# Reshaping a nanobody interface with tRNA pseudouridine synthase A

The starting design was a 123-residue nanobody, seated mainly against loops and a short helical stretch of tRNA pseudouridine synthase A from Planctomycetia. The structures and binding effects described here, however plausible, were computed and not measured.

Target sequence: MSERTVQLVVSYDGTNYAGWQIQNDQPTIQESIETALLSITGEKIRVTGSGRTDSGVHAIGQVVSFRTESKLSADVLRRALNAELPADIVVRSSRNAASHFNAIDCAIKKRYRYLVQEGRVNDVFSRQYAWFVKKELDFDAMQAAAQHLIGEHDFASFEAAGSERVSTVRHVYDLEVLKSERHEFDKIAIEVEANGFLYNMVRIIVGTLVEVGKGKRPPEWVAEVLAAKDRTIGGMTAPAHGLYLLRVDYPESCWLD

Starting nanobody: QVQLQESGGGLVQAGDSLRLSCAASGRTFSDLRMGWFRQAPGKEREFVAASGEYDYYADSVKGRFTISRNNAKNTVYLQMNSLKPEDTAVYYCVARDKDESGYVGLPSGWDYWGQGTQVTVSS

A model of the two together, with the target as the first chain:
Amino acid sequence: MSERTVQLVVSYDGTNYAGWQIQNDQPTIQESIETALLSITGEKIRVTGSGRTDSGVHAIGQVVSFRTESKLSADVLRRALNAELPADIVVRSSRNAASHFNAIDCAIKKRYRYLVQEGRVNDVFSRQYAWFVKKELDFDAMQAAAQHLIGEHDFASFEAAGSERVSTVRHVYDLEVLKSERHEFDKIAIEVEANGFLYNMVRIIVGTLVEVGKGKRPPEWVAEVLAAKDRTIGGMTAPAHGLYLLRVDYPESCWLD
Amino acid sequence: QVQLQESGGGLVQAGDSLRLSCAASGRTFSDLRMGWFRQAPGKEREFVAASGEYDYYADSVKGRFTISRNNAKNTVYLQMNSLKPEDTAVYYCVARDKDESGYVGLPSGWDYWGQGTQVTVSS
């Protein structure tokens, strides 16, 4: 067999895309990558992305897998893809993966970042990359509230309506509320790492924490939201444009090189 | 809501074969990733096999067990050949949305579980 599995790490600005997943007559990240692969290899390749990001959601470290009969090295594929892809999509790294590697099936945890820009005046240069909240937010209250969500819980209150999933139990390994001097000036970064996420879960967590940050609810309210198992109790779903898929982690046995 | 019903378990001798079946209902079968776990008495649930773009197998069963599916019958199968006493366990059919990311080798990667069917392999 000359077929092999390739893993890519891809960054993209989601602003001008209707999300990851291919849709009729809409620009998508998946289709852009598949079209570039067809141009480079002559193969009609279907790619698998580790997470379906919604319209307007960004990625720093989306993981992509596909099979190919191409003789081009993984590094040559990366360079060729970057020459073909639009400027808002970039392949950061590439590698040969074990034949059993699949970006969906092998993923053991994911990490997201959400950027909130607080205060009285919008930073116009980040309008498509952070959620402007016209209020000074209580950082310490948001940190205290976030602690209630760490661990294994039923996150039914943090799932968008219309989901078909039965199990809403997830394990949140880490949830941090960070000041922007580390992550971009004058912003609050909310980072969450879990074994998996419900539909819109990160955006609902952020919306709920921002209610605490506004002083509308005390930090303990987040524990009440979690316990209620009712989506209508928590905060709004934060806008897509503040959300980034940071990375997806895999067992070391997935790599050949 | 997905419902899973296993069948085909029983008592066999070492070296024998068995075929387990699992019928799924409640959702479009082609949208489901299907698999099998097992649990021996006093042990944790252990990954056996998963069917998808690739078929995944635990090292302990690779080459002996084969997972397959029949979409027209909404059924996944586990063909177990060259059975050994250490294969004795309750076998669980498992499912999840095919596009849901999660490690197939861990129980936490699966949302739906059947009731299980007993397989006993005598020496």
């Amino acid at each position: 067999m000359s077929e092999r599995t390739v893993q890519l790490v891809v960054s993209y600005d989601g602003t001008n895309y209707a999300g990851w997943q291919i849709q009729n007559d809409q620009p998508t990240i998946q289709e852009s990558i598949e079209t570039a692969l067809l141009s480079i290899t002559g193969e009609k390749i279907r790619v698998t992305g580790s997470g379906r990001t919604d319209s307007g959601v960004h990625a720093i470290g989306q993981v992509v897998s596909f099979r190919t009969e191409s003789k081009l090295s993984a590094d040559v594929l990366r360079r060729a893809l970057n020459a073909e892809l639009p400027a808002d999509i970039v392949v950061r790294s590439s590698r040969n993966a074990a034949s059993h590697f699949n970006a969906i099936d092998c993923a053991i945890k994911k990490r997201y970042r959400y950027l909130v820009q607080e205060g009285r005046v919008n930073d116009v240069f980040s309008r498509q990359y952070a959620w402007f909240v016209k209020k000074e937010l209580d950082f310490d209250a948001m940190q205290a509230a976030a602690q209630h969500l760490i661990g294994e819980h039923d996150f039914a209150s943090f799932e968008a309506a219309g989901s078909e999933r039965v199990s809403t139990v997830r394990h949140v390994y880490d949830l941090e509320v960070l000041k922007s001097e580390r992550h971009e000036f004058d912003k609050i970064a909310i980072e969450v790492e879990a074994n998996g996420f419900l539909y819109n879960m990160v955006r609902i967590i952020v919306g709920t924490l921002v209610e605490v940050g506004k002083g509308k609810r005390p930090p303990e309210w987040v524990a009440e939201v979690l316990a209620a198992k009712d989506r209508t109790i928590g905060g709004m779903t934060a806008p897509a444009h503040g959300l980034y898929l940071l990375r997806v982690d895999y067992p070391e046995s997935c790599w050949l090189d | 809501q997905v419902q899973l019903q296993e069948s085909g378990g029983g008592l066999v001798q070492a070296g024998d074969s068995l075929r387990l079946s699992c019928a799924a209902s409640g959702r479009t079968f082609s949208d489901l990733r299907m698999g099998w776990f097992r649990q021996a008495p006093g042990k944790e649930r252990e990954f056996v096999a998963a069917s998808g773009e690739y078929d995944y197998y635990a090292d302990s069963v690779k080459g002996r067990f084969t997972i397959s599916r029949n979409n027209a019958k909404n059924t996944v199968y586990l063909q177990m050949n060259s059975l050994k006493p250490e294969d004795t366990a309750v076998y669980y059919c498992v499912a999840r949305d095919k596009d849901e990311s999660g490690y197939v080798g861990l129980p936490s990667g699966w949302d739906y579980w059947g009731q299980g069917t007993q397989v006993t392999v005598s020496s």

Residues are numbered sequentially along each chain, not by an antibody scheme.

The nanobody's CDR3 ran along target Ile104 to Ala107, pairing backbone with backbone, while CDR2 lay against target Arg67, His100 and Asn102. Binder Arg33 and Arg96 formed salt bridges with target Asp105, and the end of CDR3 rested on target Val166 and Ser167. Each step was compared with the baseline, the best design up to that point.

## CDR3 and the edge of CDR2

The first step combined K98I and Y103R. Binder Lys98 only grazed target Ile104, whereas Tyr103 packed against target Cys106, Ile108 and Pro251 and shared a backbone hydrogen bond with Ala107. Swapped into the baseline, the pair was predicted to impair binding. No reliable pose emerged, so the contacts offered no explanation, and neither change could be singled out.

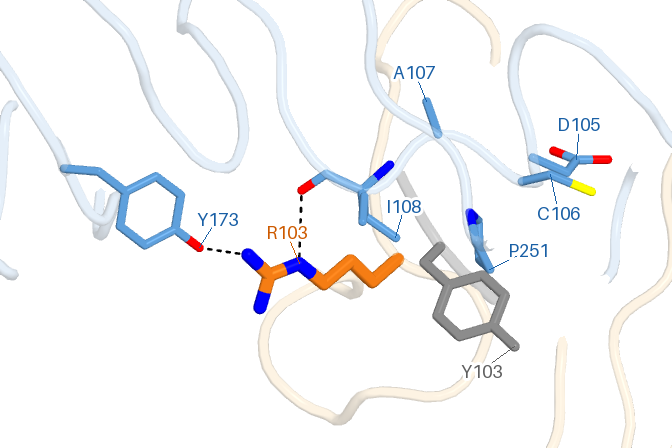
Y103R near target Cys106, Ile108 and Pro251, with the old side chain gray, the new one orange and target residues blue. Each close-up shows one of several predicted models, with close polar atoms joined by dashes; the discussion ignores those that don't recur across predictions.

Step two paired D111N with Y112W, where binder Asp111 rested on target Ser167 and binder Tyr112 on target Val166. Scoring the pair suggested poorer binding. The nanobody could not be placed with confidence, leaving the lost charge and the bulkier ring as untested explanations.

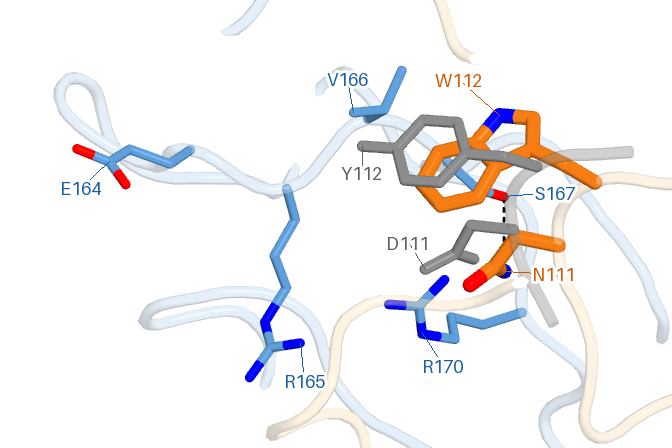
D111N and Y112W beside target Arg165, Val166 and Ser167.

Next, E53N replaced a binder glutamate that hydrogen-bonded to target Asn102. The change was expected to weaken binding. The shorter asparagine may have reached its partner less well, although the modelled complex was too uncertain to show this.

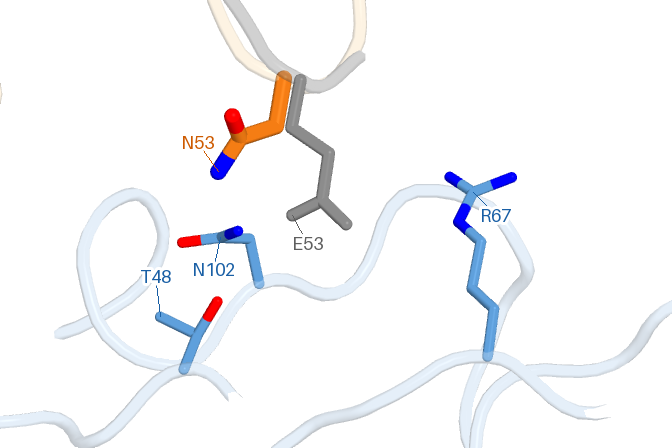
E53N with target Thr48, Arg67 and Asn102.

K98E reversed the charge of the binder lysine that brushed target Ile104. Once it was in the sequence, predicted affinity was lower, again without a trustworthy pose. Both steps that removed this lysine fared poorly, so its charge may have helped organize a loop already rich in acidic residues.

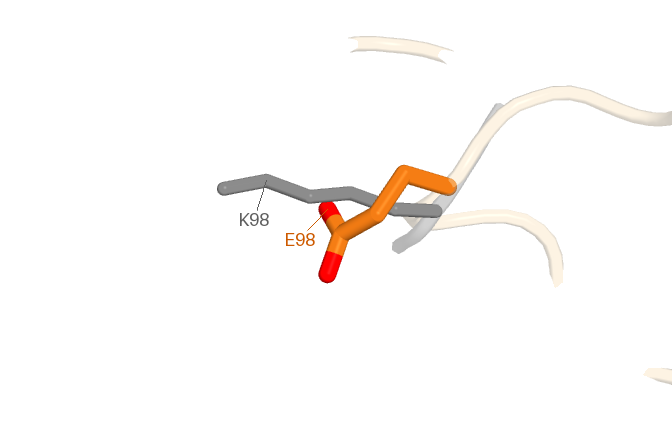
K98E, with no target residue close enough to be drawn.

Y112V put a small, branched side chain in place of the binder ring lying on target Val166. Relative to the baseline, it made the modelled interaction much stronger, and it was carried forward. Val112 itself scarcely met that residue, but binder Val2 now packed there, and binder Arg27 gained packing and a hydrogen bond to the backbone of target Glu164. Binder Ser101 lost its contacts with target Ile104. Removing bulk probably let neighboring residues approach the target loop, a reading compatible with the earlier tryptophan result.

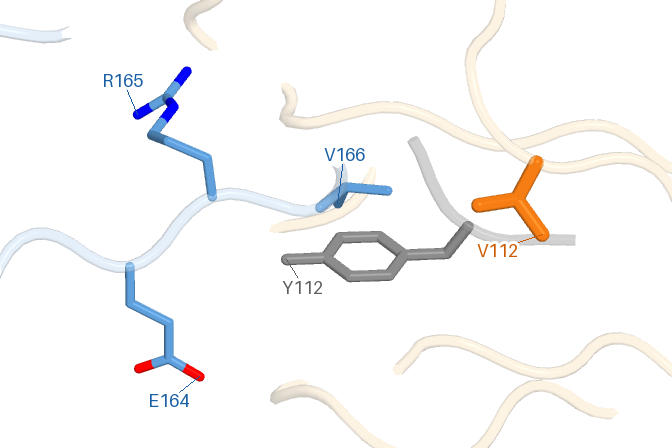
Y112V beside target Glu164, Arg165 and Val166.

## Around the target's short helix

Step six combined S101V and Y103D. Binder Ser101 hydrogen-bonded to the backbone of target Ser50, while Tyr103 lay against target Cys106 and Pro251 and paired with the Ala107 backbone. Predicted binding under these changes was severely impaired. Val101 packed against target Ala107, Lys109, Lys110 and Asn195, but Asp103 touched only target Ile108, and binder Arg96 lost its salt bridge. A carboxylate on a largely nonpolar patch was a plausible cost, though its effect was not isolated.

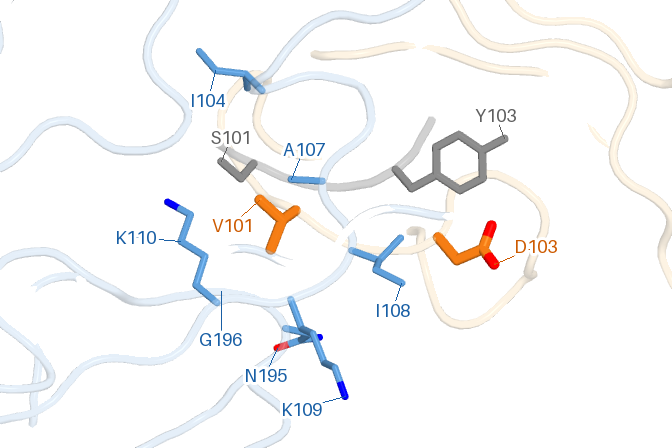
S101V and Y103D among target Ala107, Ile108, Lys110 and Asn195.

Y103R was then tried alone, replacing the same ring on target Cys106 and Pro251. Introduced into the baseline, it sharply reduced computed binding. The arginine kept the backbone bond to target Ala107, added one to Asp105 and lay against Ile108 and Pro251. However, it left target Cys106, and binder Val2 came off target Val166. An extra hydrogen bond apparently could not make up for trading an aromatic ring for a flexible, charged chain.

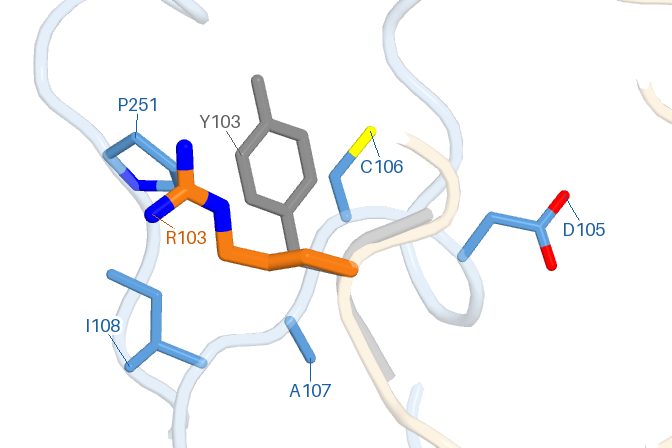
Y103R with target Asp105, Cys106, Ala107, Ile108 and Pro251.

E53H exchanged the binder glutamate that, in this baseline, hydrogen-bonded to target Thr48 and Asn102. Scoring it suggested far better binding, and it joined Y112V in the baseline. His53 packed against target Asn102, Ile104 and Asp105, and bonded to Asp105 through both backbone and side chain. Binder Tyr54 gained contact with target His100, and binder Ser108 with target Asn195, although the salt bridge from binder Arg96 to target Asp105 was lost. Histidine probably suited the site because it offered a flat ring and a hydrogen-bond donor while removing a negative charge near the aspartate.

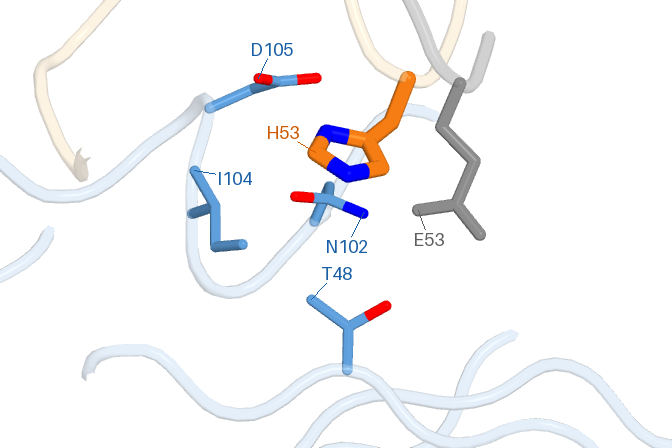
E53H with target Thr48, Asn102, Ile104 and Asp105.

V104H altered a binder valine that packed against target Asp105 and paired with its backbone. This change was expected to weaken binding. The histidine retained the pairing and added a hydrogen bond to the same backbone, but gave up the packing. A compact nonpolar side chain seemed to fit here better than a larger polar one.

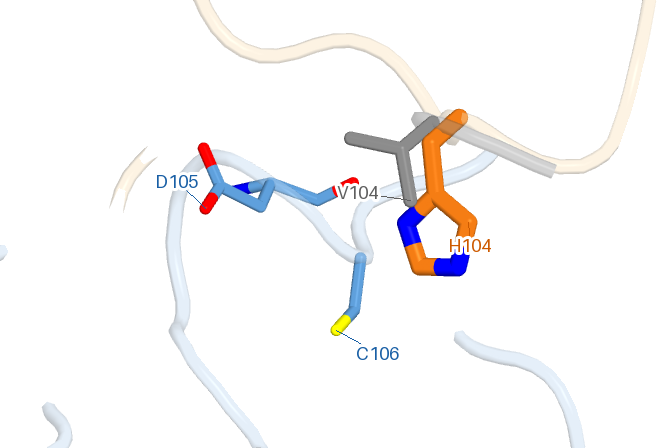
V104H next to target Asp105 and Cys106.

Y103Q returned to the binder tyrosine, which now covered target Cys106, Ile108 and Pro251. With glutamine in the sequence, computed affinity was lower. Gln103 still met target Cys106 and Ile108 but lost Pro251 and the backbone bond to Ala107. Together with the arginine and aspartate results, this suggested that the patch preferred a broad aromatic face.

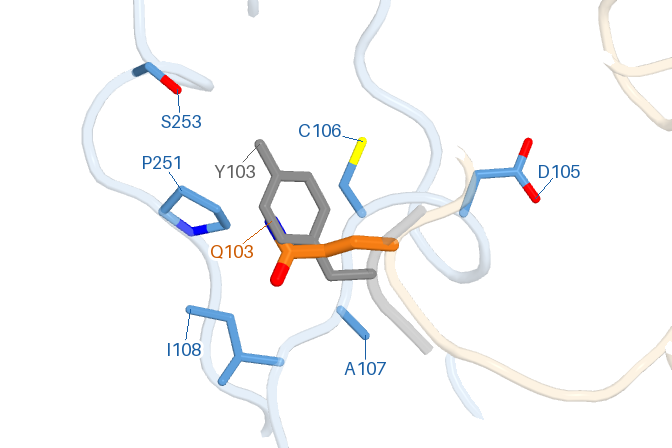
Y103Q with target Cys106, Ala107, Ile108 and Pro251.

Y56V shortened a binder tyrosine that both packed against and hydrogen-bonded to target His100 and Asp105. Compared with the baseline, it made the predicted interaction much weaker. Valine hardly reached either residue, and binder His53 lost its packing against target Asn102 and Ile104. The tyrosine therefore appeared to support its CDR2 neighbor as well as making contacts of its own.

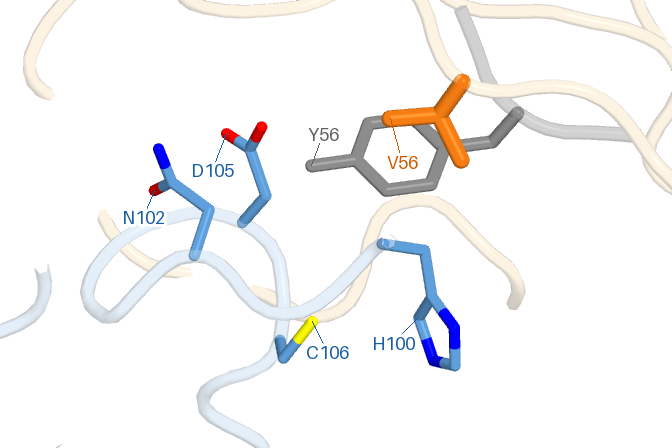
Y56V near target His100, Asn102 and Asp105.

## Near target Asn195, Val166 and Ile108

Step twelve joined D55N and S108D. Binder Asp55 had no lasting contact with the target, and Ser108 bonded through its backbone to target Asn195. Modelled binding under the pair was improved, and both changes entered the baseline. Asn55 still had no steady partner, while Asp108 kept the backbone bond and added hydrogen bonds to target His171 and Tyr173. These may have outweighed repulsion from nearby target Glu152, but neither change was tested alone, so the gain belonged to the pair.

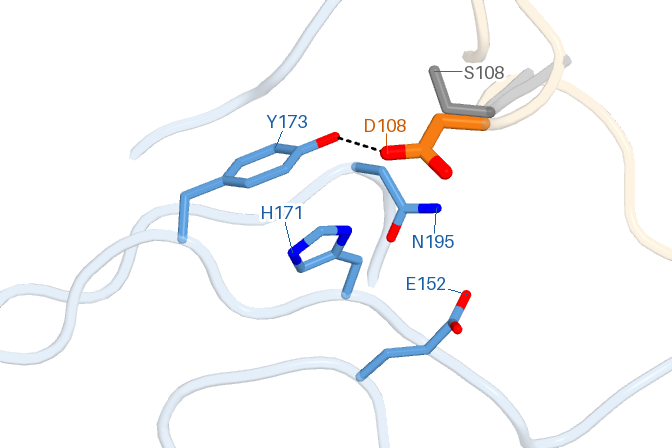
S108D among target Glu152, His171, Tyr173 and Asn195.

R96M removed the binder arginine that by now hydrogen-bonded to the backbone of target Asn195. Swapped into the baseline, it was predicted to impair binding greatly. Methionine only brushed target Val166, and binder Ser101 and Gly102 lost contacts with target Ile104. The arginine's long, hydrogen-bonding side chain may have held CDR3 in position.

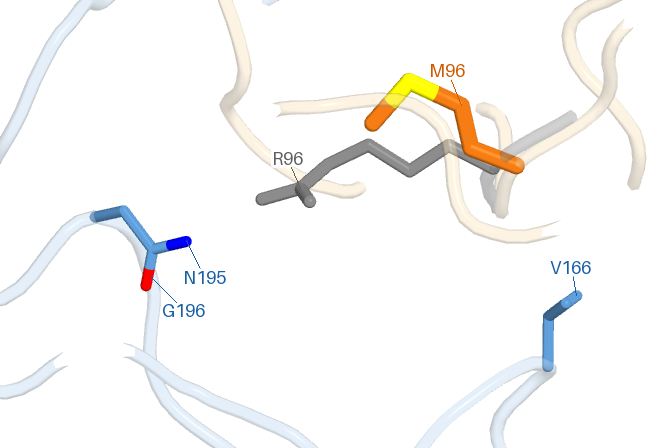
R96M near target Val166, Asn195 and Gly196.

R96Y placed a ring at the same position, in place of the arginine bonded to target Asn195. Its scoring pointed to poorer binding, a smaller setback than with methionine. Tyrosine also just grazed target Val166, and binder Asp97 lost its hold on target Arg165 and Val166, despite new contacts from binder Glu100 and Ser101. Both replacements disturbed other parts of CDR3, supporting an organizing role for the arginine.

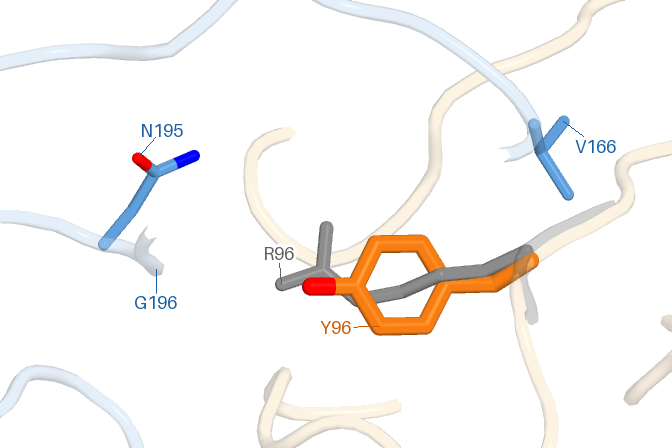
R96Y with target Val166, Asn195 and Gly196.

L32R and L106W replaced two binder leucines that lightly touched target Val166 and Ile108, respectively. Together they were expected to weaken binding substantially. Trp106 packed against target Ile108, Arg32 found no stable partner, and binder Val2 and His53 both lost contacts. The larger side chains may have shifted the nanobody's seating, though either could have been responsible.

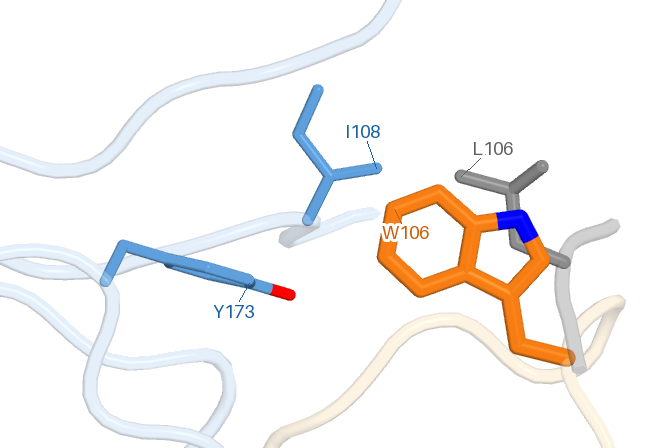
L106W beside target Ile108 and Tyr173.

## CDR2 against target Asn102 and Asp105

Y56T introduced a small hydroxyl-bearing residue where the binder tyrosine lay against target His100 and Asp105 and hydrogen-bonded to the latter. Once threonine was in place, predicted affinity was far lower. It made only glancing contact with target Asp105, and binder His53 again lost packing. As with valine, the likely shortfall was the ring's reach and surface, which a hydroxyl alone could not supply.

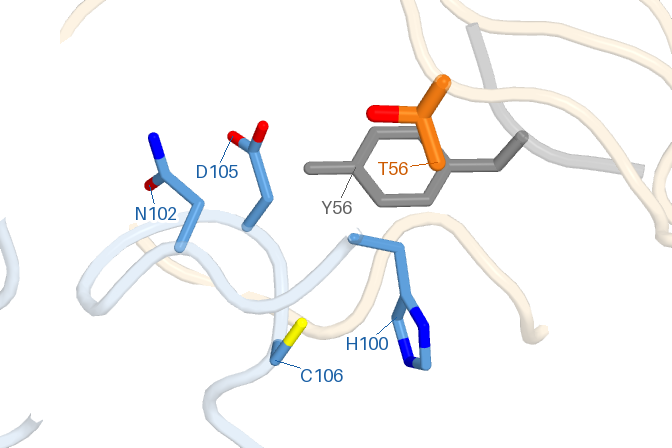
Y56T near target His100, Asn102 and Asp105.

H53D replaced the binder histidine that nestled against target Asn102, Ile104 and Asp105. Relative to the baseline, it made the computed interaction much weaker. Aspartate merely skimmed target Asn102, and binder Arg96 switched from target Asn195 back to Asp105. A short acid probably both underfilled the site and repelled target Asp105.

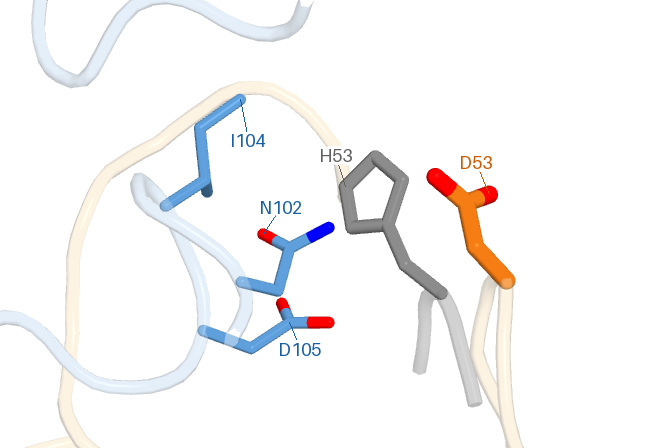
H53D with target Asn102, Ile104 and Asp105.

## The whole interface

The best design was the one from step twelve, carrying E53H, D55N, S108D and Y112V. It was predicted to bind far better than the starting nanobody, and its interface was modelled with confidence.

Final nanobody: QVQLQESGGGLVQAGDSLRLSCAASGRTFSDLRMGWFRQAPGKEREFVAASGHYNYYADSVKGRFTISRNNAKNTVYLQMNSLKPEDTAVYYCVARDKDESGYVGLPDGWDVWGQGTQVTVSS

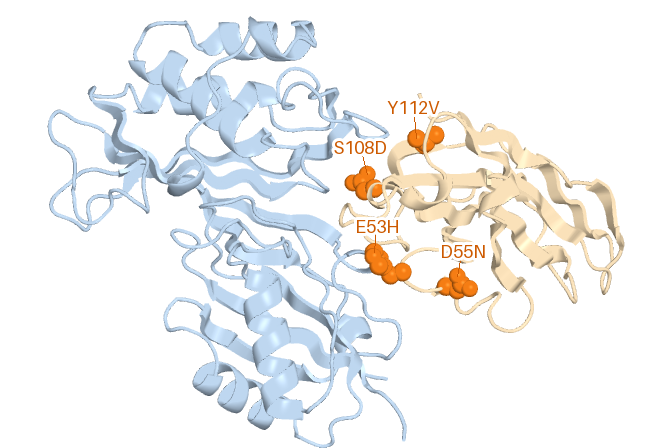
The final complex, with the target pale blue, the binder pale orange and the side chains that differ from the start as orange spheres.

The predictions favored a binder that surrounded target Asp105 and its neighbors. In CDR2, this meant histidine at 53 and tyrosine at 56, both rings able to pack and donate a hydrogen bond. In CDR3, it meant backbone pairing from 102 to 104, an aromatic residue at 103 over target Cys106, Ile108 and Pro251, and a compact valine at 104.

Around that core, the models preferred arginine at binder position 96, lysine at 98 and a small nonpolar residue at 112 beside target Val166. Aspartate at binder position 108, facing target His171 and Tyr173, was favored in combination with asparagine at 55. The binder choices predicted to be worth avoiding were short side chains at 53 or 56, an acid at 53, charged or amide replacements for the ring at 103, and the loss of Arg96, even when new contacts appeared elsewhere.